Interviewer: The starting design is an antibody Fv: VH: EVQLVQSGAEVKKPGESLKISCKGSGYTTKYVPIGWVRQMPGKGLEWMGDIDQALSDTWYSEKFKVQVTISADKSISTAYLQWSSLKASDTAMYYCARLRNFMGTDYAYWGQGTLVTVSS VL: DIVMTQTPLSLSVTPGQPASISCRSSQSLVDDNGDNLLHWYLQKPGQSPQLLIYEASNRFEGVPDRFSGSGSGTDFTLKISRVEAEDVGVYYCMQGYEDPYTFGQGTKVEIK

Its target is a bacterial DUF493 domain-containing protein: MQMIFDSENNKPQIIYPCKWSYKIIGTNIQQMITAVEEIVKDLEYDLTPSNISRRGKYFSLNVNVIVPSEIVRNLIFQNLSKHSAINFVI

This is the structural model for those sequences.
């Protein structure tokens, strides 16, 4: 993720396209992978393994996507969040 | 804003039943586990157990396993703690709390507490 | 059950001065991911507990940066760089490593 600080504006701004990372959490790794492929198939992305919850019931995956705009970044978040294979998105 | 609102204070007699509630609101991610924590008067905090509504799983501290029942109603985002037969030693403040997310074990959001008083 | 031992049990602090609370667990709290499943809470007088620090060193959102957590394995520390009047209450560490989750005895922090 690339950010710029403007001396006249104390807010960071994101330059697109950029690599954006989502962390998704679910109970079935294969269904989670399939969900990501459905949602981001036309963009450059990769999946890296992450963690298993303390009780072994939940899995997380890091989803790294080259997003062309804030609109696309937010749409991916929304689509991941509502997918039945995904319980939580960070 | 995540909020947990518990049912009001209760004054009961030994042998009576009781079911207290914890209603969640203000979050888009449903079914993040809810735990129950007891605080006896003037004492510290004790974890009683939690419920994962997404998996229909409930975990109990062995100390409380046969004394209380933890349950939930997903349709109204409400978790419950109940006793079939109260004892005077059940007099305490009871908090519900929600985990920050499905992966961690930290309780990030807490109800206001329900004071249960059991006396003859 | 994992025993959580806090020291001191009571602490009286001059406003603006630092405070430090120790929490020791009877076994390592490091999970398979390398994370320390140790959390810090504050219970202000008459209030519910509130999360301060999760996983040993991460401040929960909205928690002032004068609170910091450190430590690993079995030894953990909560530090307040400059104690303010609103910081009075009882501080608890909690392990979420294994069932049953357990709390320390609490450390009462007062302003003198």
């Amino acid at each position: 993720m690339q950010m710029i600080f403007d001396s006249e504006n104390n807010k960071p701004q994101i330059i697109y396209p950029c690599k954006w990372s989502y962390k998704i959490i679910g109970t079935n790794i294969q269904q989670m992978i399939t969900a990501v492929e459905e949602i981001v198939k036309d963009l450059e992305y990769d999946l890296t393994p992450s963690n298993i919850s303390r009780r072994g019931k939940y899995f997380s995956l890091n989803v790294n996507v080259i997003v062309p705009s804030e609109i696309v970044r937010n749409l991916i978040f929304q689509n991941l969040s509502k997918h039945s294979a995904i319980n939580f998105v960070i | 804003e995540v909020q947990l609102v518990q049912s009001g204070a209760e004054v009961k007699k030994p042998g009576e039943s009781l079911k207290i509630s914890c209603k969640g609101s203000g979050y888009t991610t449903k079914y993040v586990p809810i735990g129950w924590v007891r605080q006896m008067p003037g004492k510290g905090l004790e974890w009683m157990g939690d419920i994962d509504q997404a998996l229909s799983d409930t975990w109990y501290s062995e100390k409380f396993k046969v004394q209380v029942t933890i349950s939930a109603d997903k349709s109204i985002s409400t978790a419950y703690l109940q006793w079939s037969s109260l004892k005077a030693s059940d007099t305490a403040m009871y908090y519900c709390a929600r985990l920050r997310n499905f992966m961690g074990t930290d309780y990030a959001y807490w109800g206001q507490g329900t004071l249960v008083t059991v006396s003859s | 059950d994992i025993v959580m031992t806090q020291t001191p049990l009571s602490l009286s602090v001059t406003p603006g001065q630092p405070a430090s609370i120790s929490c020791r667990s009877s076994q390592s709290l490091v999970d398979d991911n390398g994370d320390n499943l140790l959390h810090w809470y504050l219970q202000k007088p008459g209030q519910s507990p509130q999360l301060l620090i999760y996983e040993a060193s991460n401040r929960f959102e909205g928690v002032p940066d004068r609170f910091s957590g450190s430590g690993s394995g079995t030894d953990f520390t909560l530090k307040i760089s400059r104690v303010e009047a609103e910081d009075v209450g009882v501080y608890y560490c909690m392990q979420g490593y294994e069932d049953p989750y357990t709390f320390g005895q609490g450390t009462k922090v007062e302003i003198k």

How does the antibody sit?

Designer: All structures and outcomes here come from computation, not experiment. Antibody residues carry HC or LC for heavy or light chain, numbered sequentially along each; unprefixed residues are the target's.

In CDR-H3, HC F102 and HC M103 cover a patch around I25 and Y58, with HC N101 against F88. HC D52 hydrogen-bonds to Y58, while HC D50 and LC D99 form salt bridges with R55. This design is our first reference.

Interviewer: What does HC R100G do?

Designer: The predicted effect is negative. The arginine only grazes F88, yet with glycine no reliable pose emerges. Added flexibility may unsettle CDR-H3.

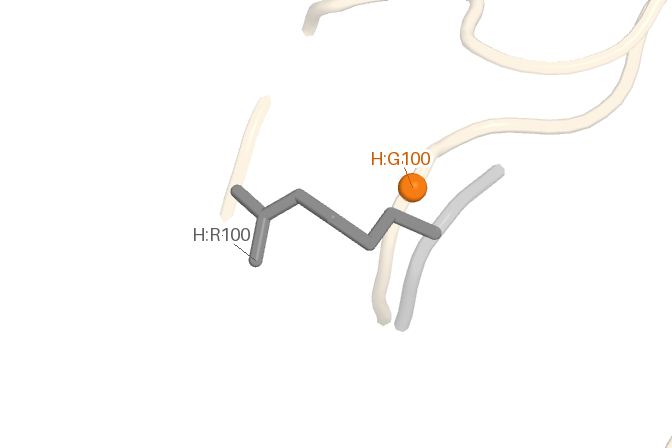
HC R100G, with old side chains gray, new ones orange and target residues blue in the close-ups, though none is near enough to appear here. Here and below, any dashes link polar atoms that lie close in one sampled model; some don't hold up in repeat predictions, and the text doesn't count them.

Interviewer: And HC M103F?

Designer: It is predicted to be neutral. Phenylalanine keeps most of methionine's packing, including I25 and Y58, but loses F59. The pose shifts, trading contacts elsewhere.

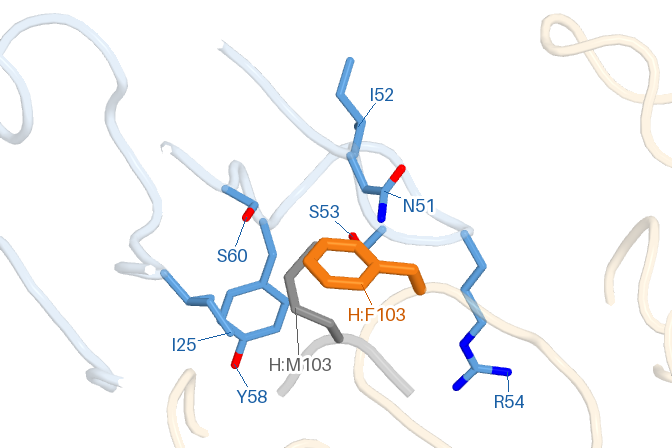
HC M103F beside I25, S53 and Y58.

Interviewer: What about HC M103L?

Designer: It ties with the reference. Leucine reaches less of the target but retains I25, S53, Y58 and S60, suggesting that several hydrophobic shapes can cover this patch.

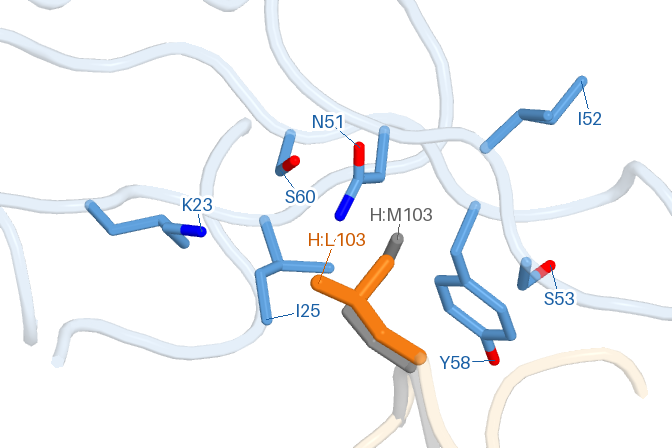
HC M103L with I25, Y58 and S60.

Interviewer: How does LC Y97L fare?

Designer: It is expected neither to help nor to hurt. This CDR-L3 position hydrogen-bonds to R54 through its backbone, which leucine also does.

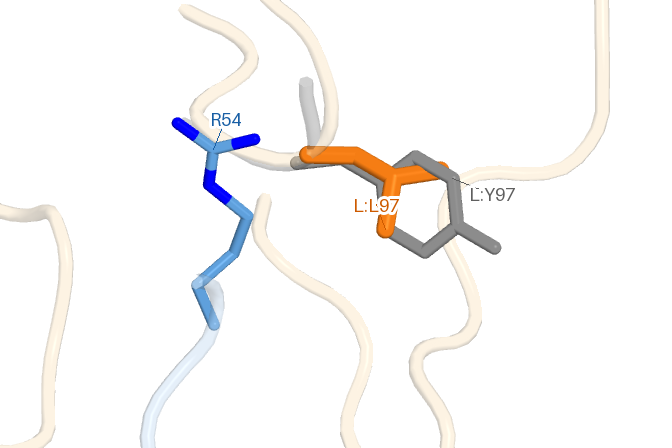
LC Y97L near R54.

Interviewer: And LC Y101Q, in the same loop?

Designer: This replacement is predicted to be beneficial and enters the reference. Glutamine only brushes R54 and R55, much as tyrosine brushes R55. However, the backbone hydrogen bond to R54 moves from LC Y97 to LC G96, so removing the ring may let R54 settle better.

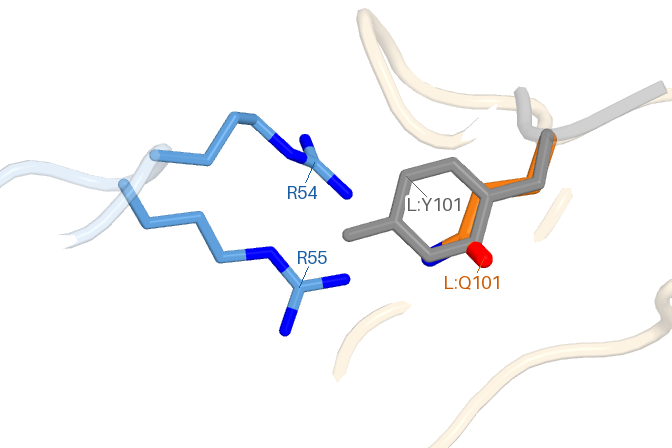
LC Y101Q beside R54 and R55.

Interviewer: What happens with HC F102L, LC N33Y and LC D35T together?

Designer: That design is far superior by the score and becomes the reference. HC L102 keeps Y58, N87 and F88 and adds I25, which phenylalanine no longer reaches in the preceding reference. LC Y33 preserves the N51 packing and the hydrogen bond to the I52 backbone, while LC T35 gives up a faint N51 contact. Elsewhere, HC K30 gains hydrogen bonds to the S81 and I86 backbones. No single replacement can take the credit.

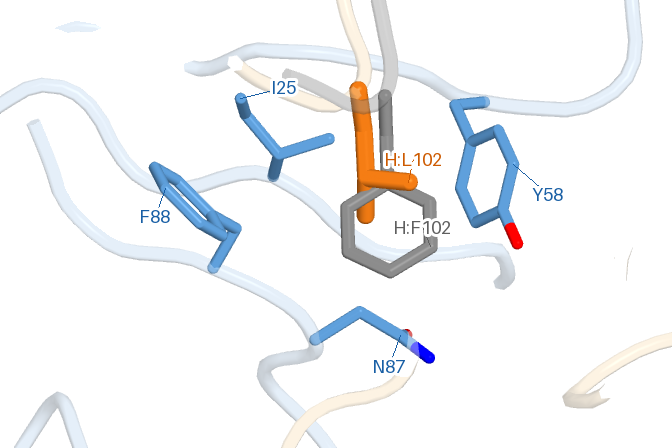
HC F102L among I25, Y58, N87 and F88.

Interviewer: What of HC A54P?

Designer: It is expected to hurt. Either residue merely skims Y58 and N87, though HC K30 loses its bond to S81. The contacts explain little; proline may strain CDR-H2.

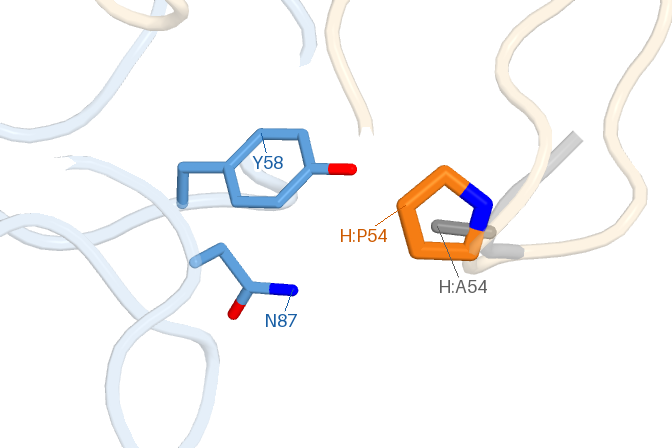
HC A54P near Y58 and N87.

Interviewer: And LC E98D?

Designer: The predicted effect is neutral. Both acids lie at the fringe of R54. The bond from HC K30 to S81 disappears here too, so it seems dispensable.

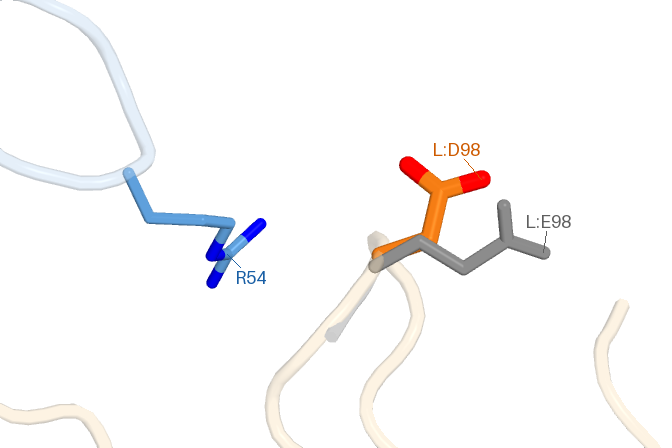
LC E98D beside R54.

Interviewer: How about HC D50L, HC M103F and LC D99Y?

Designer: They are predicted to destabilize the complex greatly, leaving no dependable pose. In the reference, HC D50 pairs with R55, and LC D99 with R54 and R55. Since HC M103F alone is tolerated earlier, losing these charges is the likelier cause, though neither loss is isolated.

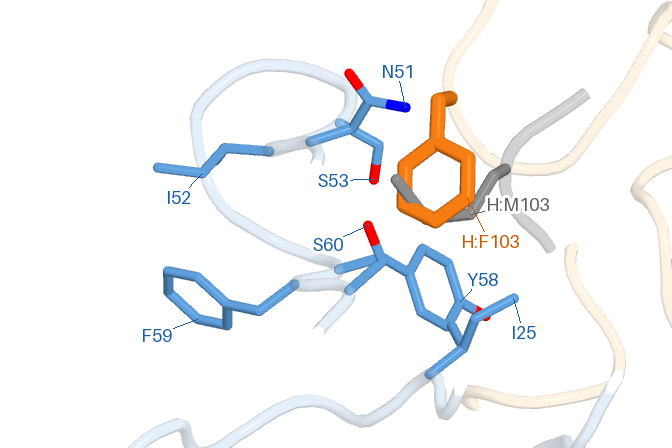
HC M103F with I25, Y58 and F59.

Interviewer: And HC D52F, HC N101G and LC D99E?

Designer: The predicted effect is strongly negative, and the antibody's placement becomes uncertain. Phenylalanine cannot supply aspartate's hydrogen bond to Y58, glycine removes a side chain lying against F88 and I90, and glutamate lengthens the acid serving R54 and R55. Any of these could contribute.

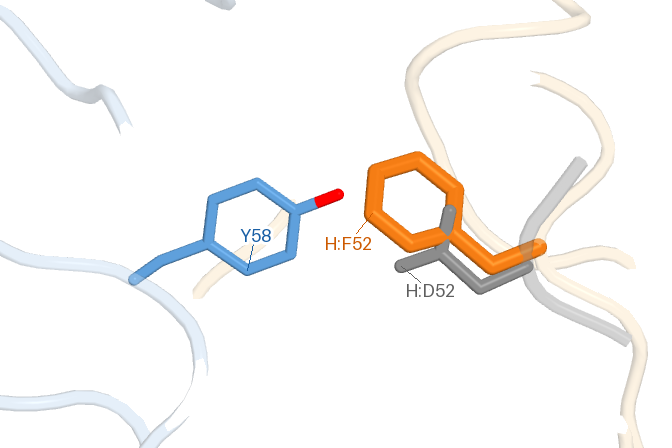
HC D52F near Y58, with the variant laid onto the reference pose.

Interviewer: What do HC K30Y, HC D50E and HC T105Q give?

Designer: A design that is inferior by the score. HC E50 keeps the R55 salt bridge, and HC Q105 still rests on R54. HC Y30 exchanges lysine's bonds to the S81 and I86 backbones for bonds to S81 and the V89 backbone. That is the most visible change, but the cause remains unresolved.

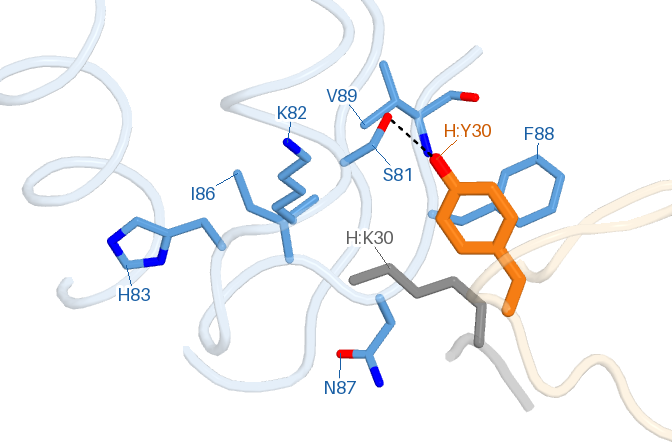
HC K30Y with S81, I86, N87, F88 and V89.

Interviewer: What about HC L102P?

Designer: It is predicted to stabilize the complex and is carried forward. Proline holds I25, Y58 and F88 while releasing N87. Its neighbors adjust, HC N101 reaching I25 and HC M103 regaining F59. The ring may stiffen CDR-H3 in a shape that suits this patch.

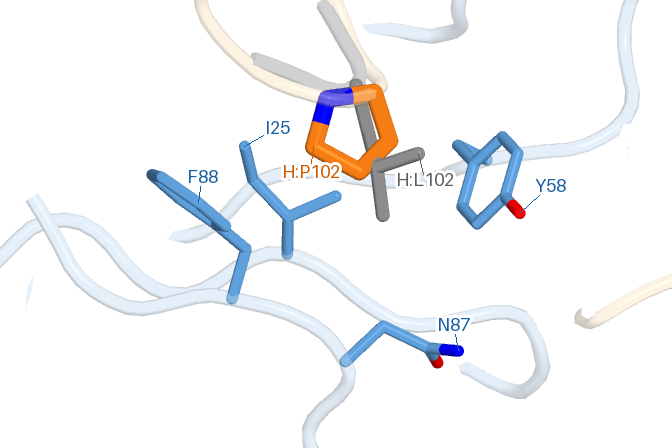
HC L102P among I25, Y58, N87 and F88.

Interviewer: And HC D52N?

Designer: That is predicted to be deleterious. Asparagine still hydrogen-bonds to Y58 but no longer packs against it. With similar size and no charge, it may suit the basic surroundings, including R55 and K57, less well.

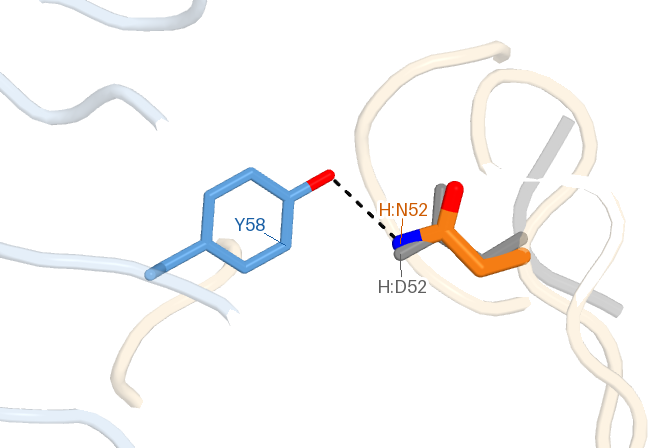
HC D52N beside Y58.

Interviewer: How do HC R98Y, HC M103L and LC Y97E fare?

Designer: Together they are expected to hurt. HC Y98 loses a glancing F88 contact, HC L103 loses N51, I52 and F59, and LC E97 stays marginal to R54. The leucine alone is neutral in the starting design, so its companions or the altered loop may be responsible.

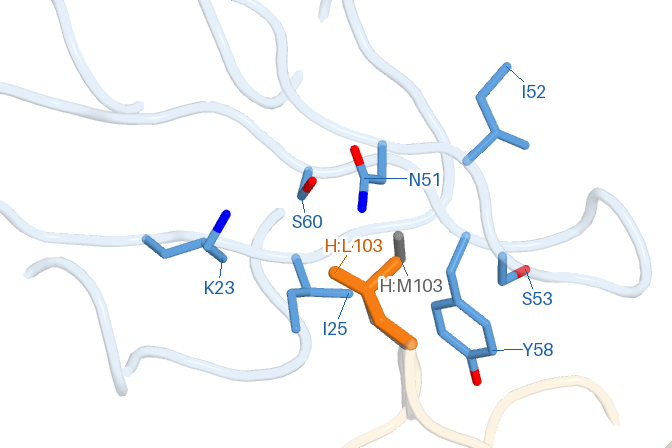
HC M103L with I25, N51, I52 and Y58.

Interviewer: What does HC D50E do alone?

Designer: It comes out level with the reference, which stays. The salt bridge with R55 survives, suggesting that charge matters more than length here.

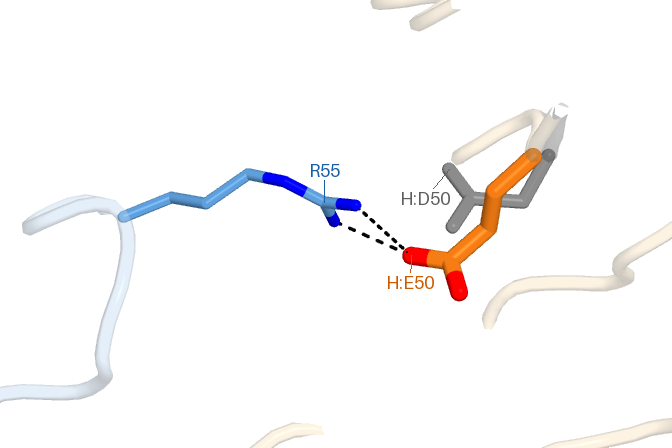
HC D50E beside R55.

Interviewer: And HC L55D?

Designer: It is predicted to be neutral. Packing against K57 and Y58 gives way to a salt bridge with K57, apparently an even exchange.

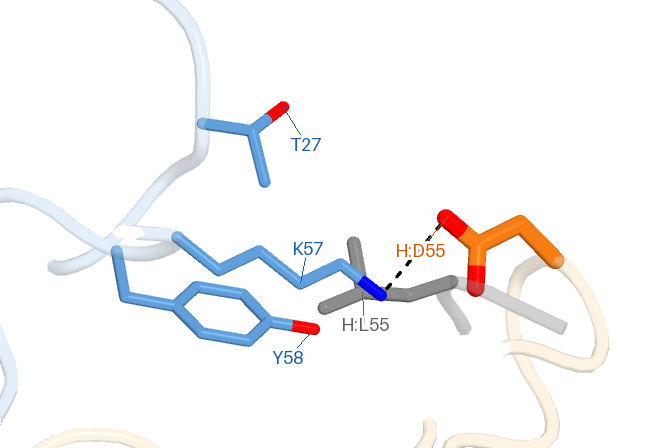
HC L55D near T27, K57 and Y58.

Interviewer: Which design is best overall?

Designer: The one carrying HC F102P, LC N33Y, LC D35T and LC Y101Q, confidently modelled and far superior to the start by the score: VH: EVQLVQSGAEVKKPGESLKISCKGSGYTTKYVPIGWVRQMPGKGLEWMGDIDQALSDTWYSEKFKVQVTISADKSISTAYLQWSSLKASDTAMYYCARLRNPMGTDYAYWGQGTLVTVSS VL: DIVMTQTPLSLSVTPGQPASISCRSSQSLVDDYGTNLLHWYLQKPGQSPQLLIYEASNRFEGVPDRFSGSGSGTDFTLKISRVEAEDVGVYYCMQGYEDPQTFGQGTKVEIK

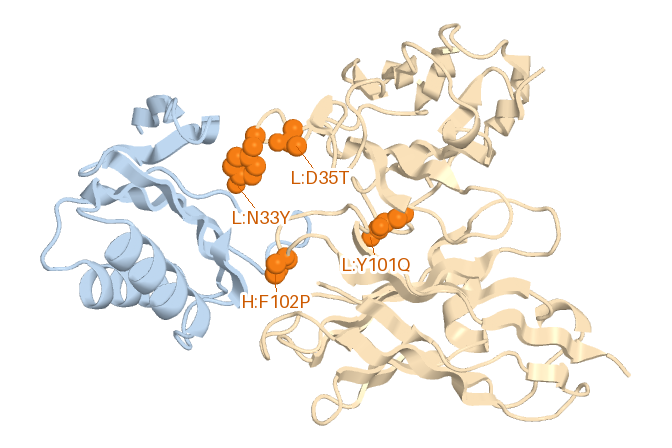
The final complex, with the target pale blue, the antibody pale orange and side chains differing from the start as orange spheres.

Interviewer: What does this target want from a binder?

Designer: The predictions favor hydrophobic cover over I25, Y58 and F88, with proline at HC 102 and methionine at HC 103, where leucine and phenylalanine also serve in the starting design. They favor acids at HC 50 and LC 99 facing the R54 and R55 loop, and aspartate at HC 52 against Y58. Glutamine is preferred to tyrosine at LC 101, beside those arginines. At the edges, HC K30 and LC Y33 bond to target backbone, though their separate worth is unknown.

They argue against glycine at HC 100, proline at HC 54, asparagine at HC 52, and combinations that strip away the acids facing R54 and R55.